Interface edits in a minibinder designed against a Nocardia DUF2218 protein

The target is a DUF2218 domain-containing protein from Nocardia, possibly represented here by a single domain. The site spans helices, strands and loops, and combines hydrophobic side chains with charged ones. All structures and outcomes below are predictions, and none rests on a binding measurement.

Target sequence: MPIIEARITTAEPDRYLRQFRKHATAMASPRAHTMRMHGTNPIARGEVRLRVDATDTRTTIHFDPWGSCTISADKDLLVVRITATDDLALQQIRDTITRDLDRFGRGALTADWREADDAGTTAGEAVR

Starting binder, 79 residues: SRVRRLLRRFRRLERELRRDGRVSESQYRRAQAALRELDELARAGDEEVSEEEEAELDYMEGYATLITMEYDAYLRAQQ

Here is the predicted structure of the unmutated complex.
Amino acid sequence: MPIIEARITTAEPDRYLRQFRKHATAMASPRAHTMRMHGTNPIARGEVRLRVDATDTRTTIHFDPWGSCTISADKDLLVVRITATDDLALQQIRDTITRDLDRFGRGALTADWREADDAGTTAGEAVR
Amino acid sequence: SRVRRLLRRFRRLERELRRDGRVSESQYRRAQAALRELDELARAGDEEVSEEEEAELDYMEGYATLITMEYDAYLRAQQ
Repeated sequence: MPIIEARITTAEPDRYLRQFRKHATAMASPRAHTMRMHGTNPIARGEVRLRVDATDTRTTIHFDPWGSCTISADKDLLVVRITATDDLALQQIRDTITRDLDRFGRGALTADWREADDAGTTAGEAVR
Repeated sequence: SRVRRLLRRFRRLERELRRDGRVSESQYRRAQAALRELDELARAGDEEVSEEEEAELDYMEGYATLITMEYDAYLRAQQ
């Protein structure tokens, strides 16, 4: 499963985490969870949904079944980590999150995405 | 307003998909276009958006993103 990470230095990591959490919670409203897409292919007859898990220092959005994005805040840093089932799903989640961060920061939250692995080690090559 | 028109576009897409049970190429492209307009509205920031409207736009952003991911997966499965 491909993994990418961005580390964003900001004076206000807690504020942006709270803003992102509010946004993510609205995206995953209970109304969304009751909607089912009824299709033959490629849209499965099961449910496609967003789920959100959050703590004071971390928010995860799950784009089931294709992947997830976790944003965490520590000191002056926002760490954004995306994992997905394949490179296309990874790109789609990355593009969505990049646009959200650009909106929240009005250009101050520029993500520099790097490949990473499950052990949390950044591979060092920028993907964008 | 642009916000109300965008919400109507999203709601129409949602109704069509629930009725049809599948995503067409036209619906896929309309979802992508709606997401782009949402980004433009957010960057412009000149329209007042109620708390309820903001929450609905956030919901539709998530829904539209999932639709495009599903359709892309379908295209790959045909290859």

Target residues are always identified as such, and all others belong to the binder. Helix 3 supplies most of the starting interface, with smaller contributions from helices 1 and 2 and the loop between them. Each variant is made from and compared with the best design so far, called the parent sequence.

Gly62Pro + Arg76Met is predicted to be highly damaging. In helix 3, Gly62 lies at the edge of contact with target Met27 and Leu50, and Arg76 forms a salt bridge with target Asp86. The variant has no reliable bound arrangement. Proline probably distorts the helix, and methionine cannot keep the charge pair.

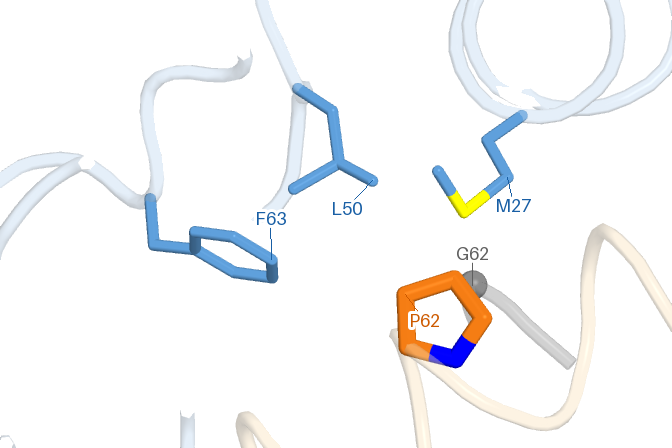
Gly62Pro near target Met27, Leu50 and Phe63, with the old side chain gray, the new one orange and target residues blue. In every panel, a dashed line is a polar contact in that particular model; only those that persist from model to model count as bonds in the text.

Leu66Asp + Glu70Ala + Tyr74Arg ranks far lower and cannot be placed with confidence. In the parent, Leu66 sits against target Val48, Arg49, Leu50, Phe63 and Trp66, Glu70 meets target Ile43, Val48 and Trp66, and Tyr74 grazes target Asn41. Putting aspartate into the largely hydrophobic patch around position 66 is a likely cost.

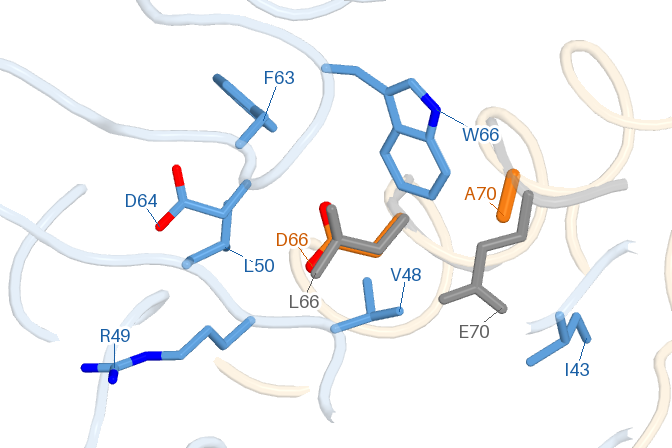
Leu66Asp + Glu70Ala overlaid on the parent pose, with target Val48, Phe63 and Trp66.

Tyr59Ile + Glu70Arg is predicted to weaken binding. Ile59 keeps the tyrosine's contacts with target Arg31 and Ala32 and adds target Ala26, while Arg70 trades the glutamate's packing for a hydrogen bond to the backbone of target Gly46. Met69 loses target Ala89 and Ile93, which may outweigh gains along helices 1 and 2.

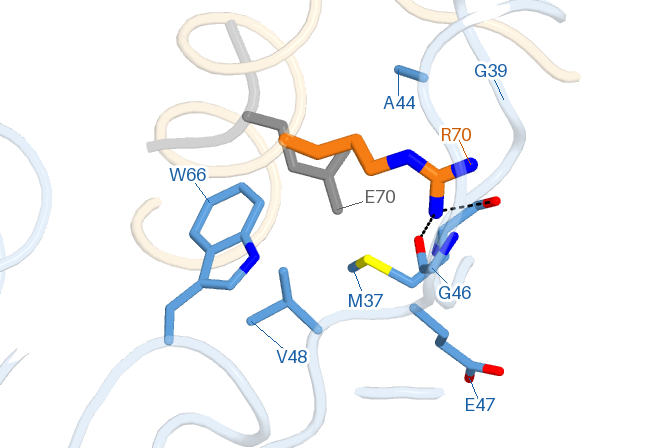
Glu70Arg with target Gly46, Val48 and Trp66.

Leu17Asn + Val23Trp + Met69Gln is much less likely to bind, by the model. Leu17 in helix 1 and Val23 in the loop only brush target Met37, whereas Met69 nestles among target Phe63, Trp66, Ala89, Gln92 and Ile93. No dependable pose emerges, but a polar amide seems poorly suited to that mostly nonpolar pocket.

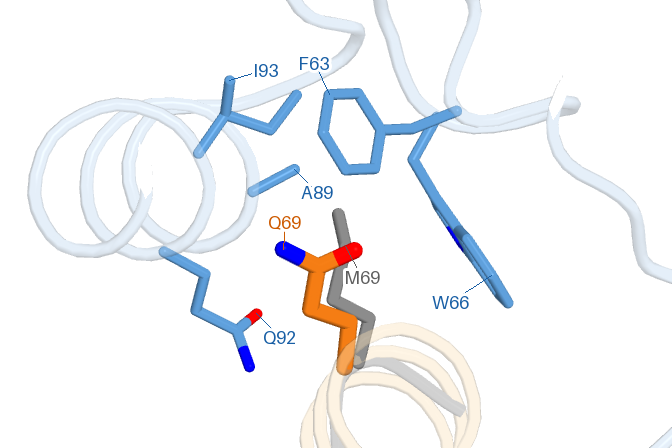
Met69Gln overlaid on the parent pose, with target Phe63, Trp66 and Ile93.

Leu66Trp + Arg76Lys is predicted to weaken binding sharply, leaving the binder's position unresolved. Tryptophan may be too bulky for the space leucine fills beside target Val48 and Phe63. Lysine retains the charge of Arg76 but has less reach toward target Asp86.

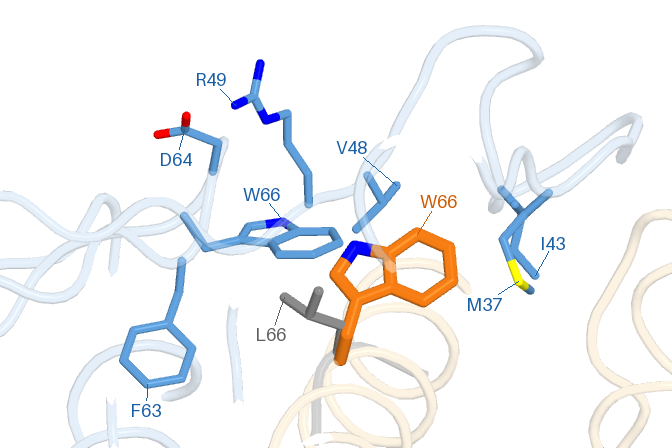
Leu66Trp overlaid on the parent pose, with target Val48, Phe63 and Trp66.

Arg18Lys + Ala73Glu is predicted to be advantageous and becomes the parent sequence. Ala73 in helix 3 scarcely reaches target Trp66, whereas glutamate hydrogen-bonds to it, as suits a carboxylate beside an indole NH. Position 18 in helix 1 moves from target Met35 to target His33. The binder also shifts, pairing Glu14 with target Arg31, so the benefit cannot be assigned to either edit.

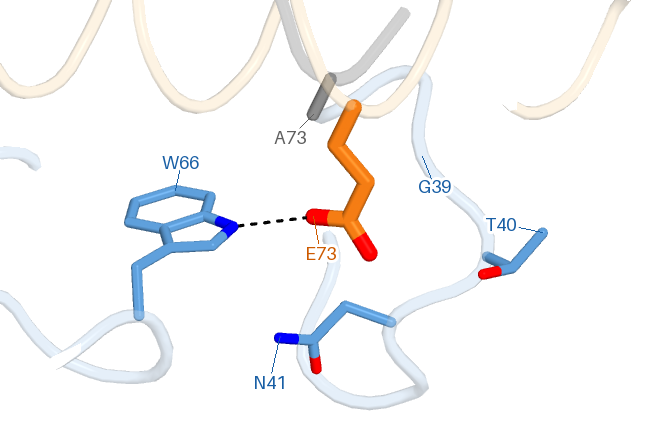
Ala73Glu with target Gly39, Thr40, Asn41 and Trp66.

Glu14Arg + Arg22Glu + Asp58Asn ranks far below the new parent, with no trustworthy pose. Arg14 would turn the salt bridge with target Arg31 into a repulsion. In the parent, loop residue Arg22 rests on target His38, and Asp58 in helix 3 hydrogen-bonds to target His23 and pairs with target Arg103, so several interactions may be disturbed.

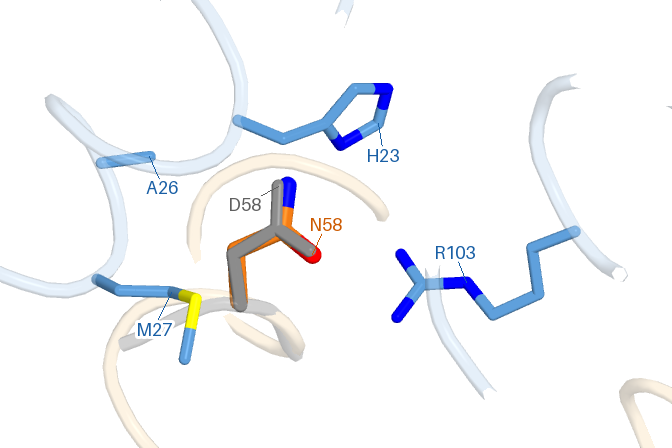
Asp58Asn overlaid on the parent pose, with target His23, Ala26, Met27 and Arg103.

Val23Leu + Thr68Tyr is predicted to be very damaging. Val23 packs against target Met35 and makes a backbone hydrogen bond to target His38, while Thr68 skims target Gln92. Neither replacement holds a consistent contact, and the binder moves, losing contacts at Lys18, Gly21 and Leu38. The larger side chains may not fit the parent's arrangement.

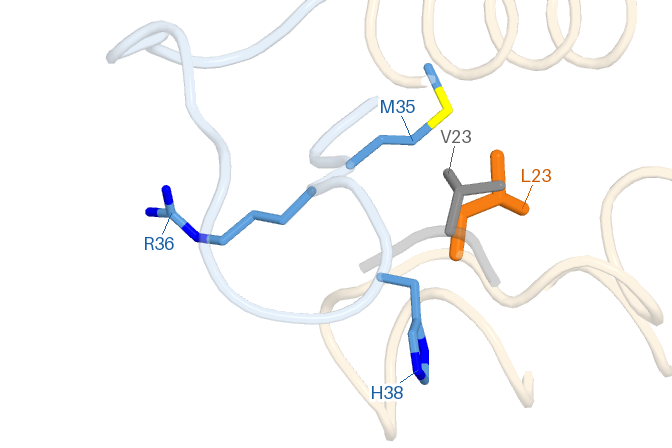
Val23Leu with target Met35, Arg36 and His38.

Val23Tyr + Thr65Asn + Ile67Met + Glu70Tyr is far less likely to bind, by the model, and finds no clear placement. Ile67 is peripheral, but Thr65 touches target Phe63 and hydrogen-bonds to target Thr96, and Glu70 now hydrogen-bonds to target His38 and Gly39. Tyrosines at positions 23 and 70 could crowd that target loop.

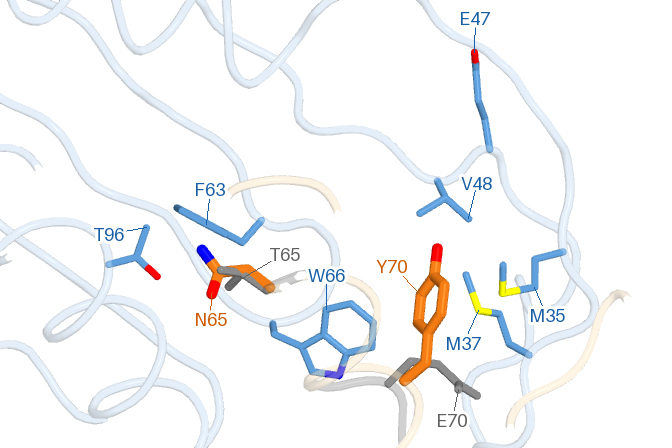
Thr65Asn + Glu70Tyr overlaid on the parent pose, with target Met37, Phe63, Trp66 and Thr96.

Tyr63Met + Leu66Ile + Arg76Pro ranks much lower. Met63 touches target Ala32 and Met35 but lacks the tyrosine's hydrogen bond to target His33. Ile66 retains only target Leu50 from the leucine's patch, Pro76 gives up the salt bridge, and the binder shifts. Isoleucine's branch near the backbone may fit poorly, and proline may disturb helix 3.

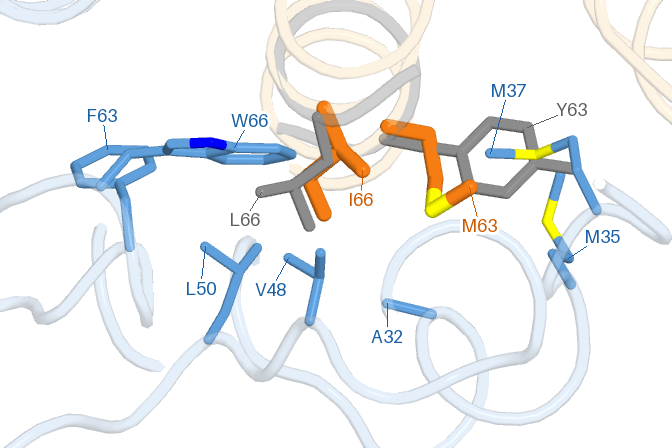
Tyr63Met + Leu66Ile with target Ala32, Met35, Val48 and Leu50.

Asp39Ser + Asp46Leu + Asp58Ala is predicted to strengthen binding and is carried forward. Ser39 in helix 2 replaces a salt bridge to target Arg99 with a hydrogen bond, and loop position 46, previously unengaged, now lies against target Arg103. Ala58 keeps the packing with target His23, Ala26 and Met27 and removes a negative charge near target Asp100. Added packing and reduced repulsion may offset the lost polar bonds, although the earlier Asp58Asn variant shows that neutralizing this position does not guarantee a gain.

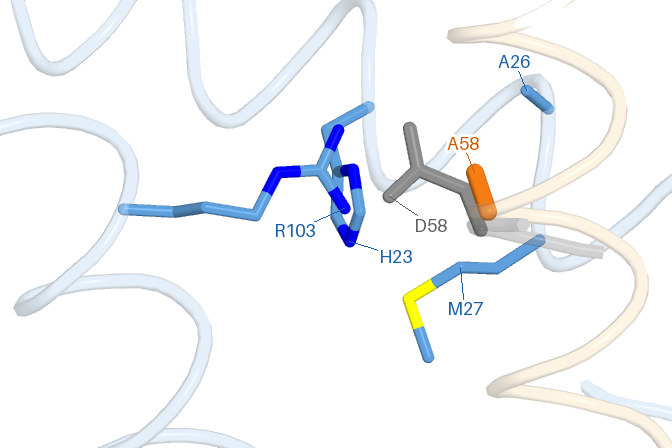
Asp58Ala with target His23, Ala26, Met27 and Arg103.

Ala55Thr + Met69Arg is predicted to be severely damaging and yields no credible complex. Ala55 makes only glancing contact with target Ala26. The likelier cause is arginine's charge entering the methionine pocket lined by target Phe63, Trp66 and Ile93.

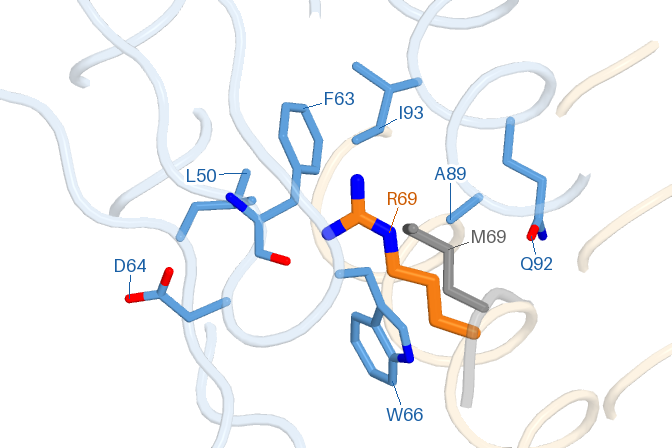
Met69Arg overlaid on the parent pose, with target Phe63, Trp66, Ala89 and Ile93.

Val23Pro + Leu46Ser + Glu61Tyr ranks far lower, and its pose is uncertain. Despite lying near target Asp100, Glu61 in helix 3 hydrogen-bonds to target His23 and forms a salt bridge with target Arg99. Tyrosine would forfeit that bridge, serine offers target Arg103 less surface, and proline may constrain the first loop.

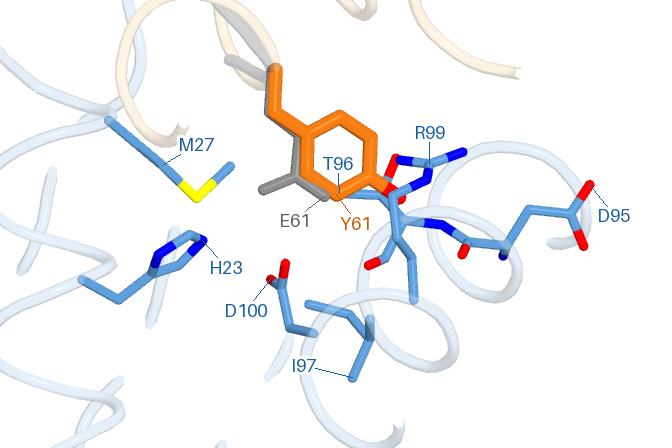
Glu61Tyr overlaid on the parent pose, with target His23, Thr96, Arg99 and Asp100.

Ser39Lys + Tyr59Asp + Thr65Leu is predicted to weaken binding greatly, with no settled pose. Lysine would bring a like charge toward target Arg99, aspartate lacks the ring that covers target Ser29, Arg31 and Ala32, and leucine cannot keep the hydrogen bond to target Thr96. Any of these could contribute.

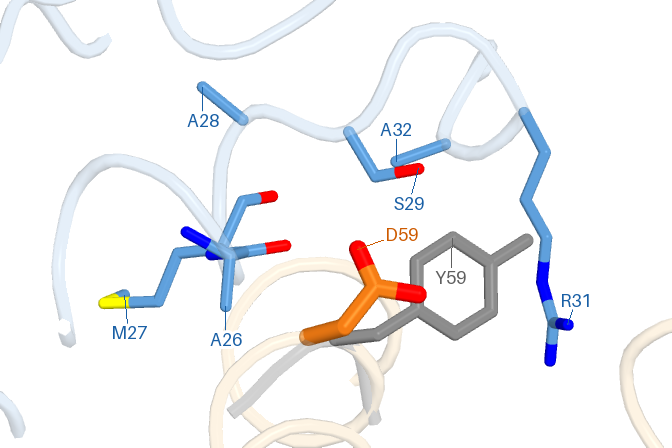
Tyr59Asp overlaid on the parent pose, with target Ser29, Arg31 and Ala32.

Arg22Val + Tyr59Met + Glu61Leu + Glu73Leu is much less likely to bind, by the model. Position 22 stays marginal. The other new side chains still touch the target, but the hydrogen bonds to target Arg31, His23 and Trp66 disappear, as does the salt bridge to target Arg99. Leu66 also loses some packing. Nonpolar contact appears to be a poor substitute for this set of polar bonds.

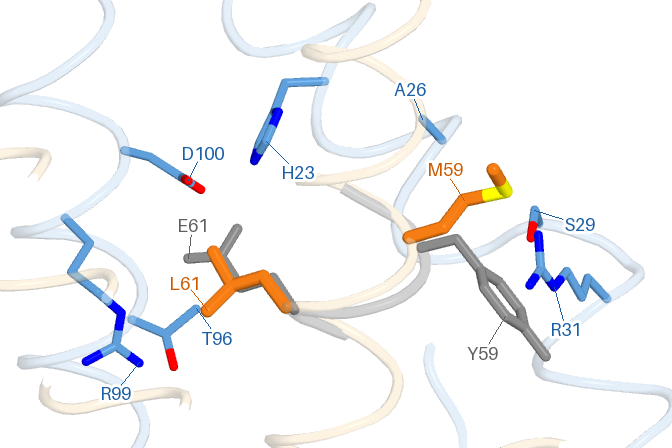
Tyr59Met + Glu61Leu with target His23, Ser29, Arg31, Thr96 and Arg99.

Leu66Ile + Arg76Glu ranks far lower and cannot be positioned reliably. Isoleucine again alters the shape presented to the target's hydrophobic patch. Arg76 pairs with target Asp86 and leans on target Leu88, so glutamate probably converts attraction into repulsion.

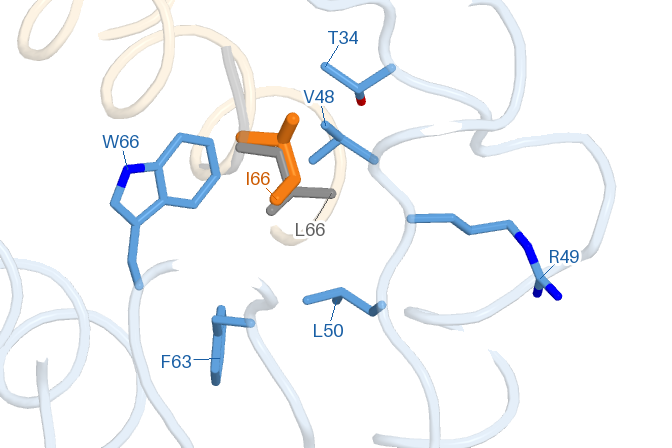
Leu66Ile overlaid on the parent pose, with target Val48, Leu50, Phe63 and Trp66.

Leu46Tyr + Met60Tyr + Thr68Leu + Asp72Leu ranks higher and becomes the parent sequence. Tyr46 keeps the packing against target Arg103 and adds a hydrogen bond involving the backbone, while Arg43 gains contact with target Asp102. Leu68 and Leu72, a helical turn apart, both press against target Gln92, replacing a faint contact and a hydrogen bond, respectively. Position 60 has no lasting target contact before or after. Better coverage of these long target side chains may explain the gain, although no edit is tested alone.

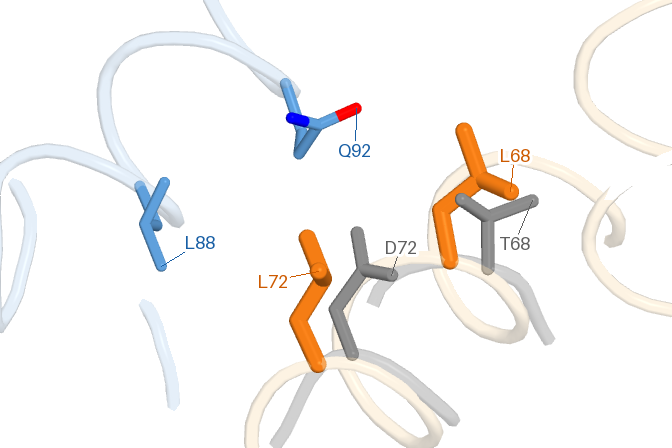
Thr68Leu + Asp72Leu with target Leu88 and Gln92.

Lys18Gly + Gly21Thr is predicted to be tolerated, ranking about level with the parent, and is not kept. Position 18 exchanges a hydrogen bond to target Thr34 for backbone bonds with target His38 and Gly39, and position 21 remains peripheral. Gains at Glu14 and Tyr63 may balance the loss of contact between Leu66 and target Val48.

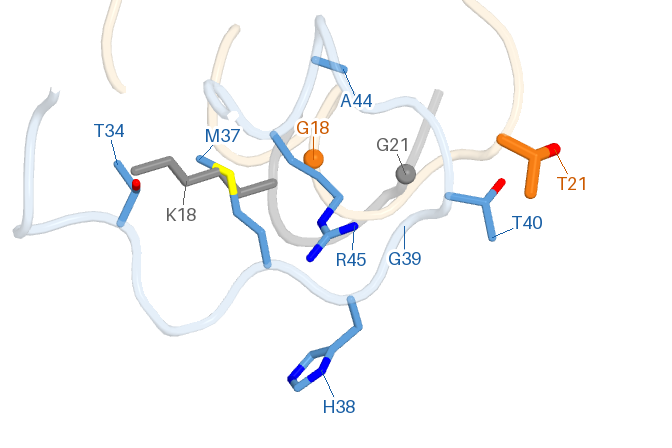
Lys18Gly + Gly21Thr with target Thr34, His38, Gly39 and Thr40.

The best design overall carries Arg18Lys + Asp39Ser + Asp46Tyr + Asp58Ala + Met60Tyr + Thr68Leu + Asp72Leu + Ala73Glu relative to the start. It ranks far above the starting binder, and its interface is predicted with confidence.

Final sequence: SRVRRLLRRFRRLERELKRDGRVSESQYRRAQAALRELSELARAGYEEVSEEEEAELAYYEGYATLILMEYLEYLRAQQ

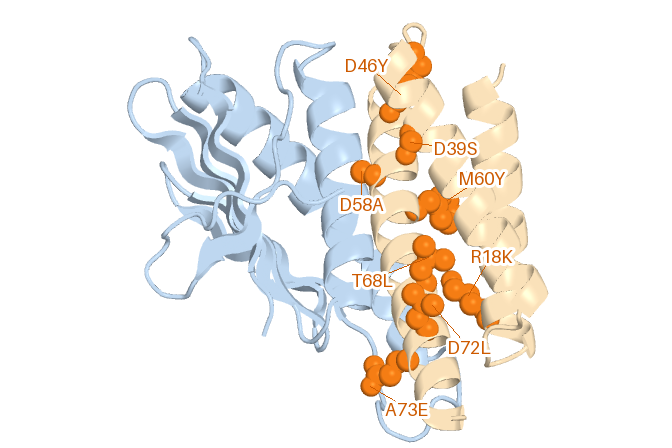
The final complex, with the target pale blue, the binder pale orange and side chains that differ from the start as orange spheres.

The predictions favor a binder whose helix 3 places Leu66 and Met69 against the hydrophobic surface around target Phe63 and Trp66. Around this core they favor matched polar groups: Glu61 for target His23 and Arg99, Thr65 for target Thr96, Glu73 for target Trp66 and Arg45, and Arg76 for target Asp86. Tyr59 packs against target Arg31, and Glu70 against target Arg45 and Trp66.

On the flanks, the higher-ranked designs replace several aspartates with uncharged residues. They place a small alanine at 58 against target His23 and Ala26, serine at 39 beside target Arg99, tyrosine at 46 on target Arg103, and leucines at 68 and 72 on target Gln92. Positions 18 and 21 appear more permissive.

The predictions disfavor charged, bulkier or differently branched residues at 66, polar or charged residues at 69, and proline within helix 3. They also argue against losing the polar partners around the core, or introducing like charges beside target Arg31, Asp86 or Arg99. Every variant that replaces Val23 ranks far lower, which its modest contacts do not readily explain. Because all edits occur in combination, these preferences for individual positions remain inferences.